Mutating a nanobody against a helix-turn-helix protein

The target was a DNA binding HTH domain-containing protein from a Planctomycetota bacterium.

Target sequence: MAAIIKNADIPVTKEEFNRAYTRVKIAYRKHKGNKIQMAKDLGISYHSVLQALRVYEKLGKKISLNKIPKSKS

Starting nanobody, numbered sequentially along the chain: QVQLQESGGGLVEAGGSLRLSCLGSGLIVFIESMGWFRQAPGKEREFVASIRLSSGSTNYADSVKGRFTISRDNAKNTVYLQMSSLKPEDTAVYYCAGTLLTGRRVWGQGTQVTVSS

Backbone model:
């Protein structure tokens, strides 16, 4: 039965990746790096916050306490 | 990558209760809301309930209001559907869905709920 061959991992588009990055960065700066508060703000587990930060750092997009990027130019 | 895994389906008598669970794994940070859809054989998949992960805001189909309750446990990346006062018409495969920030949905494999009279 092929029902469990289903795509266990759903790839995200570049747009989805970028939107999530912006949300994580805003939450990180809003809560001054407090990951427990980030998790509450984002509605995900603490472990998921750590995973997200690690993924972005691995890709050269480390999130820091610089000023929050302005939306729309 | 995001995965959704449903559990808790089964056979229940009319008037009974059942609780479905949906576990999110992988990079859950991409998901804005989670919810439930259902599909009876030969019918279109229909919306049941949803919850926004950040705010906890819920939404329900009219056919289930007052009988079903969606809730979340953010620490476990899990969303629940508590079903009460079940009717034979609720018989369907129930799918967990995650709605990404772009509006695109990702789906679990489904869990069968069968309500007998």

All structures and binding outcomes described here were computed, and none was measured.

The first candidate carried F30Y in the nanobody's CDR1 loop, where Phe30 lay against target Val12, Glu16, Phe17 and Ala20. The mutation was predicted to be advantageous, and this became the baseline, the design to build on and compare against. Tyr30 kept the same partners, while nearby Val29 lost target Ile44. These contacts did not explain the gain.

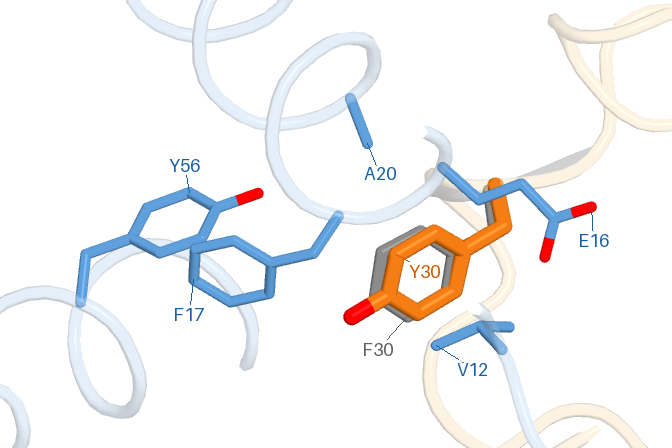
F30Y, with the old side chain in gray, the new one in orange, and target Val12, Glu16, Phe17, Ala20 and Tyr56 in blue. Only one of the repeated predictions is pictured each time, with dashes for its possible hydrogen bonds; the discussion ignores those that don't recur across predictions.

Next, L27I in CDR1 was combined with L100I and T102N in CDR3. Leu27 had touched target Gln51 and Val55, and Leu100 target Glu16. Thr102 had met target Glu15, Glu16 and Arg19, hydrogen bonding to Glu16. The set was predicted to be severely damaging. No reliable bound structure emerged, and no single mutation could be blamed.

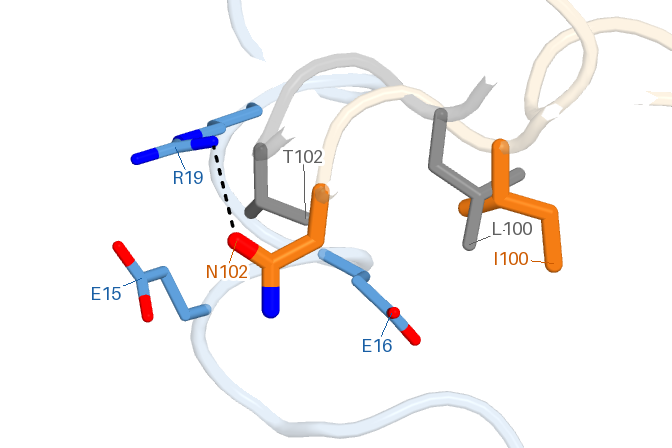
T102N and L100I beside target Glu15, Glu16 and Arg19.

L27T alone changed the leucine resting on target Gln51 and Val55. It was predicted to be highly damaging, leaving the nanobody's placement uncertain. Threonine is shorter and more polar than leucine, so it may have covered this patch poorly.

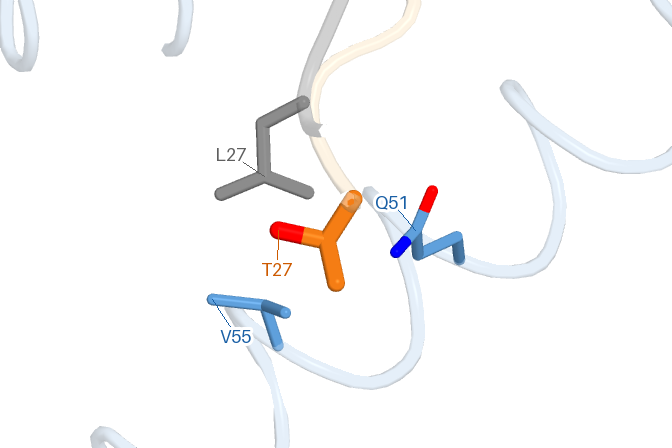
L27T overlaid on the baseline pose, with target Gln51 and Val55.

In CDR2, L53P replaced a leucine that contacted target Gly43. Proline was predicted to be tolerated, with no real change, and was not kept. It still met Gly43, and the backbones of binder Val29 and Ile31 gained hydrogen bonds to target Arg23. The Gly43 contact apparently did not require leucine.

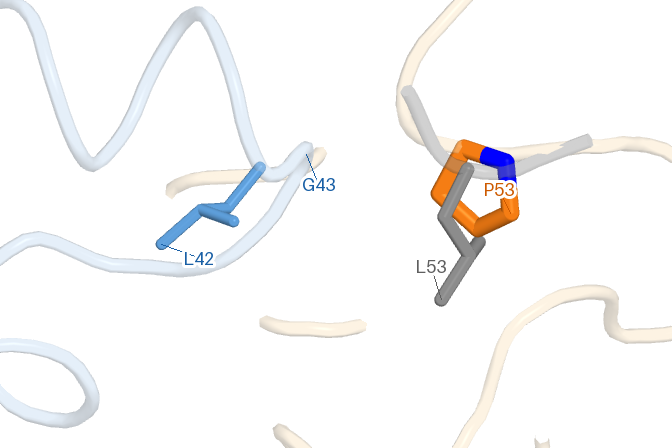
L53P near target Leu42 and Gly43.

T102Y put an aromatic ring where threonine had bonded to target Glu16 and touched Glu15 and Arg19. This was predicted to be damaging. The complex could not be modelled with confidence, but tyrosine was plausibly too long to place its hydroxyl as threonine had.

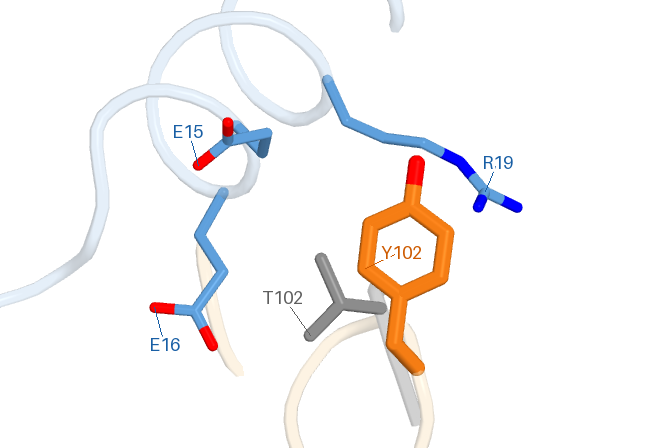
T102Y with target Glu15, Glu16 and Arg19.

Another candidate brought two tryptophans into CDR1 through Y30W and I31W. Tyr30 had sat on target Val12, Glu16, Phe17 and Ala20, while Ile31 only grazed target Arg23. The pair was predicted to be strongly damaging and gave no trustworthy binding arrangement. Adjacent bulky rings may have crowded the loop.

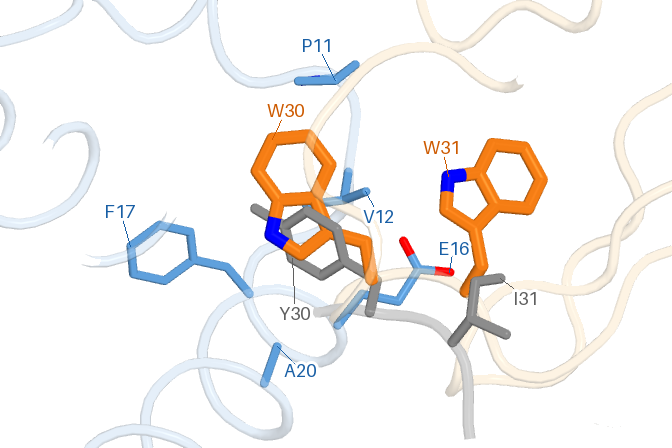
Y30W and I31W with target Pro11, Val12, Glu16, Phe17 and Ala20.

G26W and R104N came together. Gly26 in CDR1 had brushed target Gln51, and Arg104 in CDR3 had made a salt bridge with target Glu16 and a hydrogen bond to the backbone of target Pro11. The predicted effect was very damaging, with no dependable complex. Asparagine lacks arginine's charge and reach, though losing a flexible glycine could also have mattered.

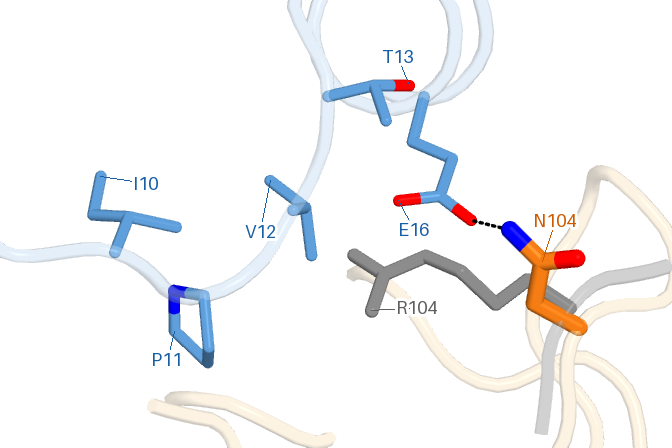
R104N among target Ile10, Pro11, Val12, Thr13 and Glu16.

V29F enlarged a CDR1 valine that touched target Val24 and Ala52. Predicted to be advantageous, it joined Tyr30 in the baseline. Phe29 reached target Ala20, Ala52, Val55 and Tyr56. Elsewhere, binder Ser54 picked up target Leu42, and Leu27 let go of target Val55. The ring probably filled a hydrophobic space between the target's helices better than valine had.

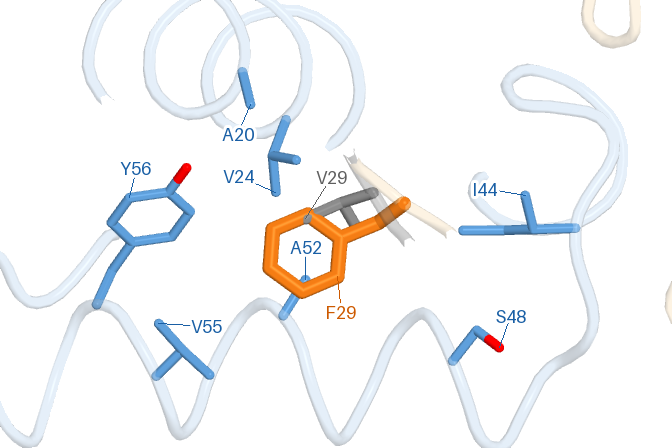
V29F with target Ala20, Val24, Ala52, Val55 and Tyr56.

L27F followed, at a leucine that now touched only target Gln51. The prediction was that it would be tolerated without benefit, so Leu27 stayed. Phe27 contacted both Gln51 and Val55 on the target, suggesting that another large hydrophobic residue fitted but that regaining Val55 added little.

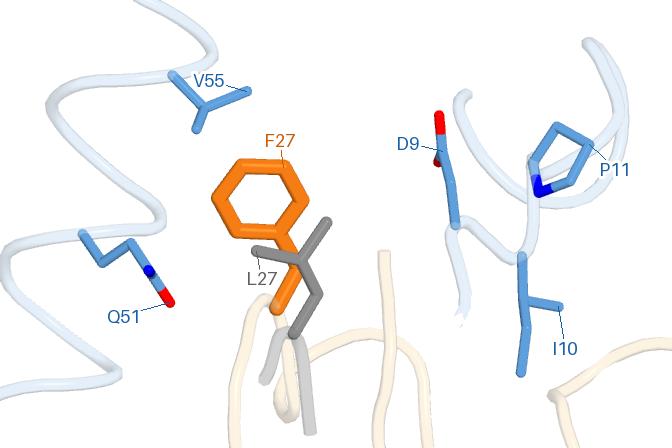
L27F near target Ile10, Gln51 and Val55.

The next candidate combined I28S in CDR1 with L53W and S54P in CDR2. Ile28 had leaned on target Ile44 and Ser48, Leu53 on target Gly43, and Ser54 on target Leu42. Together the mutations were predicted to be severely damaging, and the binding mode was unresolved. Lost hydrophobic contact, added bulk or a stiffened loop could each have contributed.

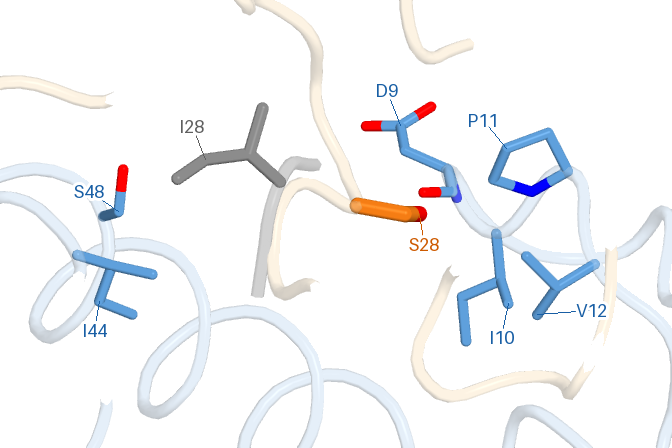
I28S overlaid on the baseline pose, with target residues including Ile44 and Ser48.

S54Q, L100D and T102I altered the serine against target Leu42, the leucine against target Glu16, and the threonine hydrogen bonded to that glutamate. This trio was predicted to be highly damaging, with no credible structure to inspect. Possibly Asp100 repelled Glu16, or the loss of the hydroxyl at position 102 was costly.

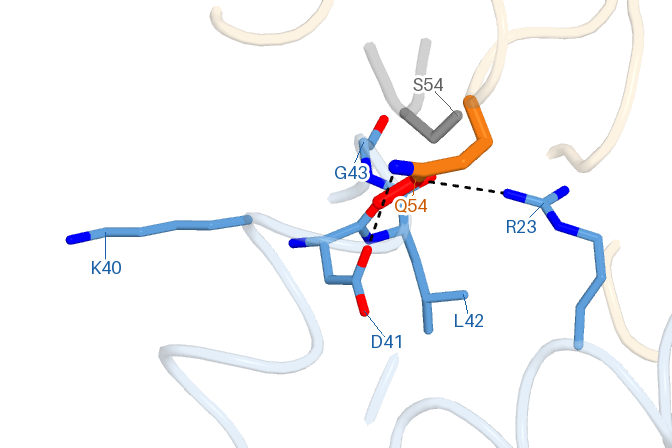
S54Q with target Arg23, Lys40, Asp41, Leu42 and Gly43.

Y30W returned alongside E32Y and S54K. Tyr30 by then touched target Ile10, Val12, Glu16, Phe17 and Ala20, while Glu32 in CDR1 skimmed target Arg23 and Ser54 met target Leu42. The combination was predicted to be very damaging. Trp30 lost Ile10 and Glu16, Tyr32 still hardly reached Arg23, and binder Gln1 lost target Pro11. Lys54 added a salt bridge with target Asp41. A poor tryptophan fit or the removal of negative charge near Arg23 may have been responsible.

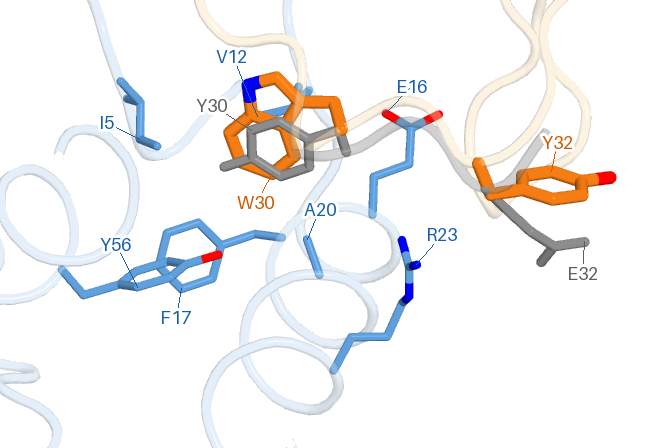
Y30W and E32Y with target Val12, Glu16, Phe17, Ala20 and Arg23.

Y30F, L100Y and T102S then changed the same tyrosine and both the leucine and threonine facing target Glu16. They were predicted to be advantageous, and all three entered the baseline. Phe30 retained the tyrosine's partners, and Tyr100 touched target Val12 as well as Glu16. Ser102 kept the Glu16 hydrogen bond while shedding target Glu15 and Arg19. Broader coverage by Tyr100 may have helped, but its contribution was not isolated.

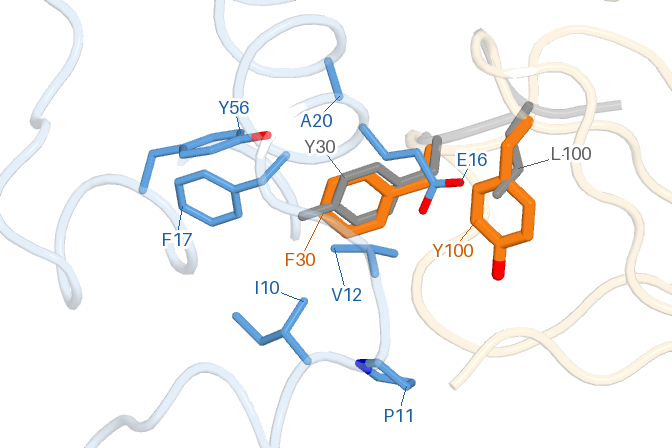
Y30F and L100Y with target Ile10, Val12, Glu16, Phe17 and Ala20.

S102W exchanged the serine bonded to target Glu16 for tryptophan. A strongly damaging effect was predicted, and the nanobody could not be placed reliably. As with tyrosine here, the likely problem was a large ring in a site suited to a small hydrogen bond donor.

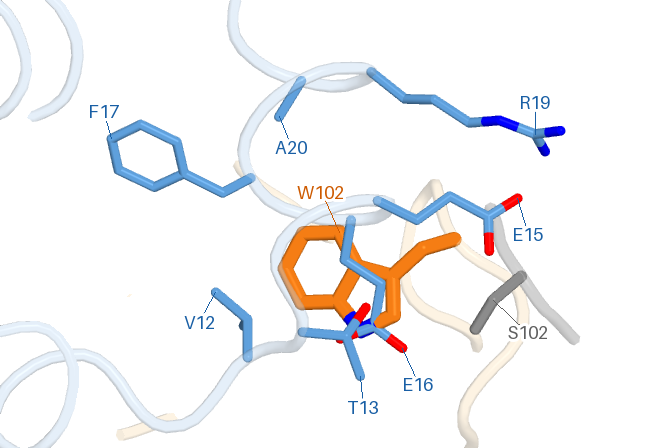
S102W overlaid on the baseline pose, with target Glu15, Glu16 and Arg19.

I28V and L101A trimmed two side chains. Ile28 had contacted target Ile44, while Leu101 in CDR3 had lain against target Arg19 and bonded to it through the backbone. The pair was predicted to be advantageous and was carried forward. Val28 only brushed target Ile44 and Ser48, Ala101 touched Arg19 without the hydrogen bond, and binder Glu32 settled against target Arg23. Less bulk perhaps let the loops seat better, though neither mutation was tested alone.

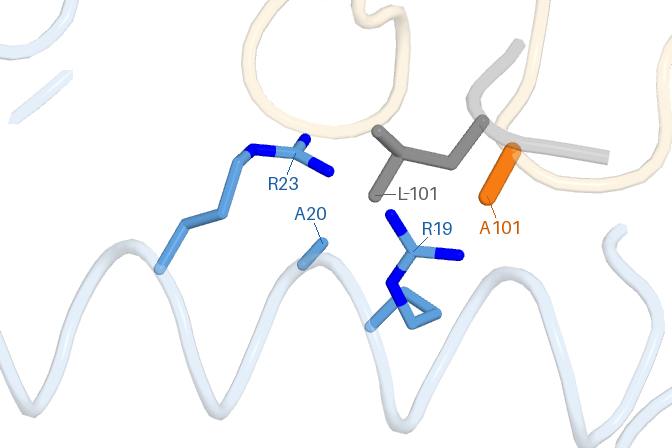
L101A beside target Arg19, Ala20 and Arg23.

S54K was then tried by itself, at the serine touching target Leu42. It was predicted to be tolerated, leaving things about level, and the baseline kept Ser54. Lys54 held on to Leu42 and again formed a salt bridge with target Asp41. The cost of drawing charged groups away from water may have cancelled the attraction.

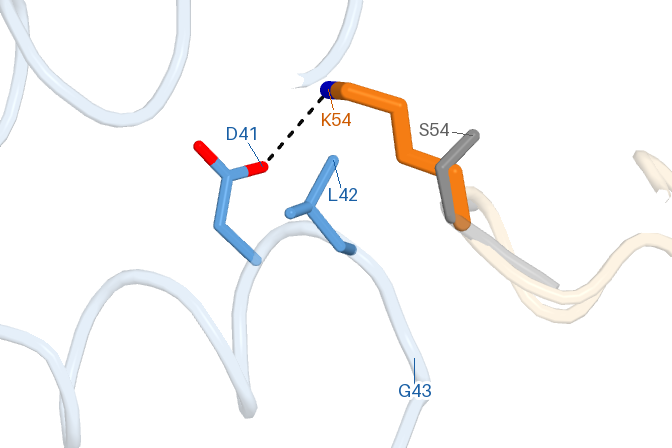
S54K with target Asp41, Leu42 and Gly43.

V28I, F29V and F30L reworked the middle of CDR1. Val28 had lightly touched target Ile44 and Ser48. The Phe29 ring had met target Ala52, Val55 and Tyr56, and Phe30 target Ile10, Val12, Phe17 and Ala20. These mutations were predicted to be severely damaging. Ile28 regained Ile44, Val29 traded Val55 and Tyr56 for target Val24 and Ile44, and Leu30 kept only Val12 and Phe17. Binder Leu27 shifted from target Ile10 to Ala52 and Val55. Losing both rings probably left the hydrophobic surface underfilled, consistent with the earlier gain from V29F.

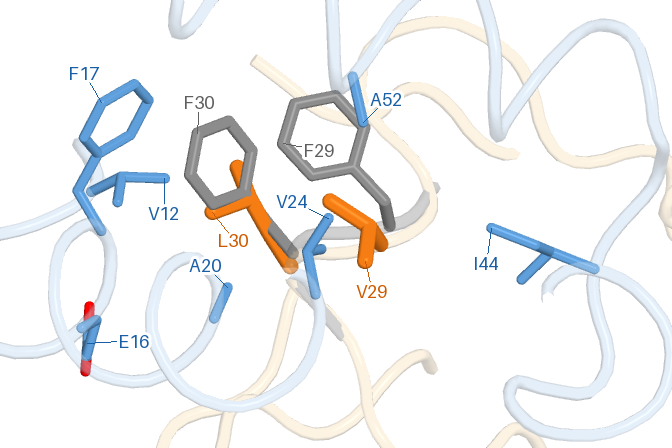
F29V and F30L with target Val12, Phe17, Ala20, Val24, Ile44 and Ala52.

The best design overall carried I28V, V29F, L100Y, L101A and T102S, with position 30 back at phenylalanine. It was predicted to bind far better than the starting nanobody, and its interface was modelled with confidence.

Final sequence: QVQLQESGGGLVEAGGSLRLSCLGSGLVFFIESMGWFRQAPGKEREFVASIRLSSGSTNYADSVKGRFTISRDNAKNTVYLQMSSLKPEDTAVYYCAGTYASGRRVWGQGTQVTVSS

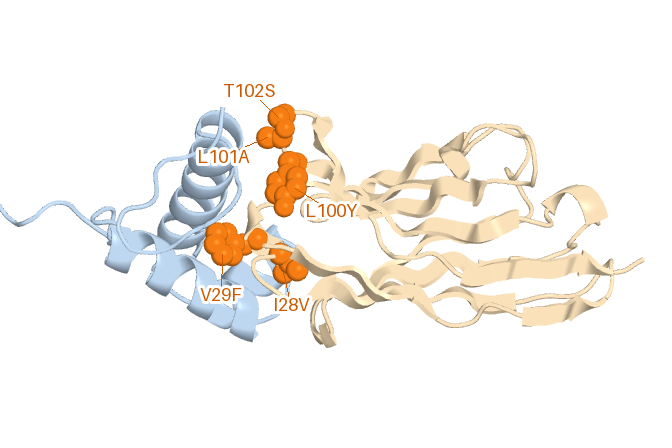
The final complex, with the target in pale blue, the nanobody in pale orange and side chains that differ from the start as orange spheres.

Against this target, the predictions favor an aromatic center in CDR1. That means phenylalanine at 29 against target Ala52, Val55 and Tyr56, and phenylalanine or tyrosine at 30 against target Ile10, Val12, Phe17 and Ala20, flanked by leucine or phenylalanine at 27. In CDR3, they favor surrounding target Glu16 with Tyr100, a small hydroxyl side chain at 102 and positively charged Arg104. Smaller residues at 28 and 101 were favored as a pair.

The final model also had salt bridges from binder Glu32 to target Arg19 and Arg23, and hydrogen bonds from framework Asn74 and Asn77, which were never varied, around target Ser45. Binder positions 53 and 54 accepted proline and lysine, respectively, without gain. The predictions argue against threonine at 27, shrinking 29 to valine and large rings at 102. Tryptophan or leucine at 30, aspartate at 100 and removing the charge at 32 or 104 also look risky, although those were seen only alongside other mutations.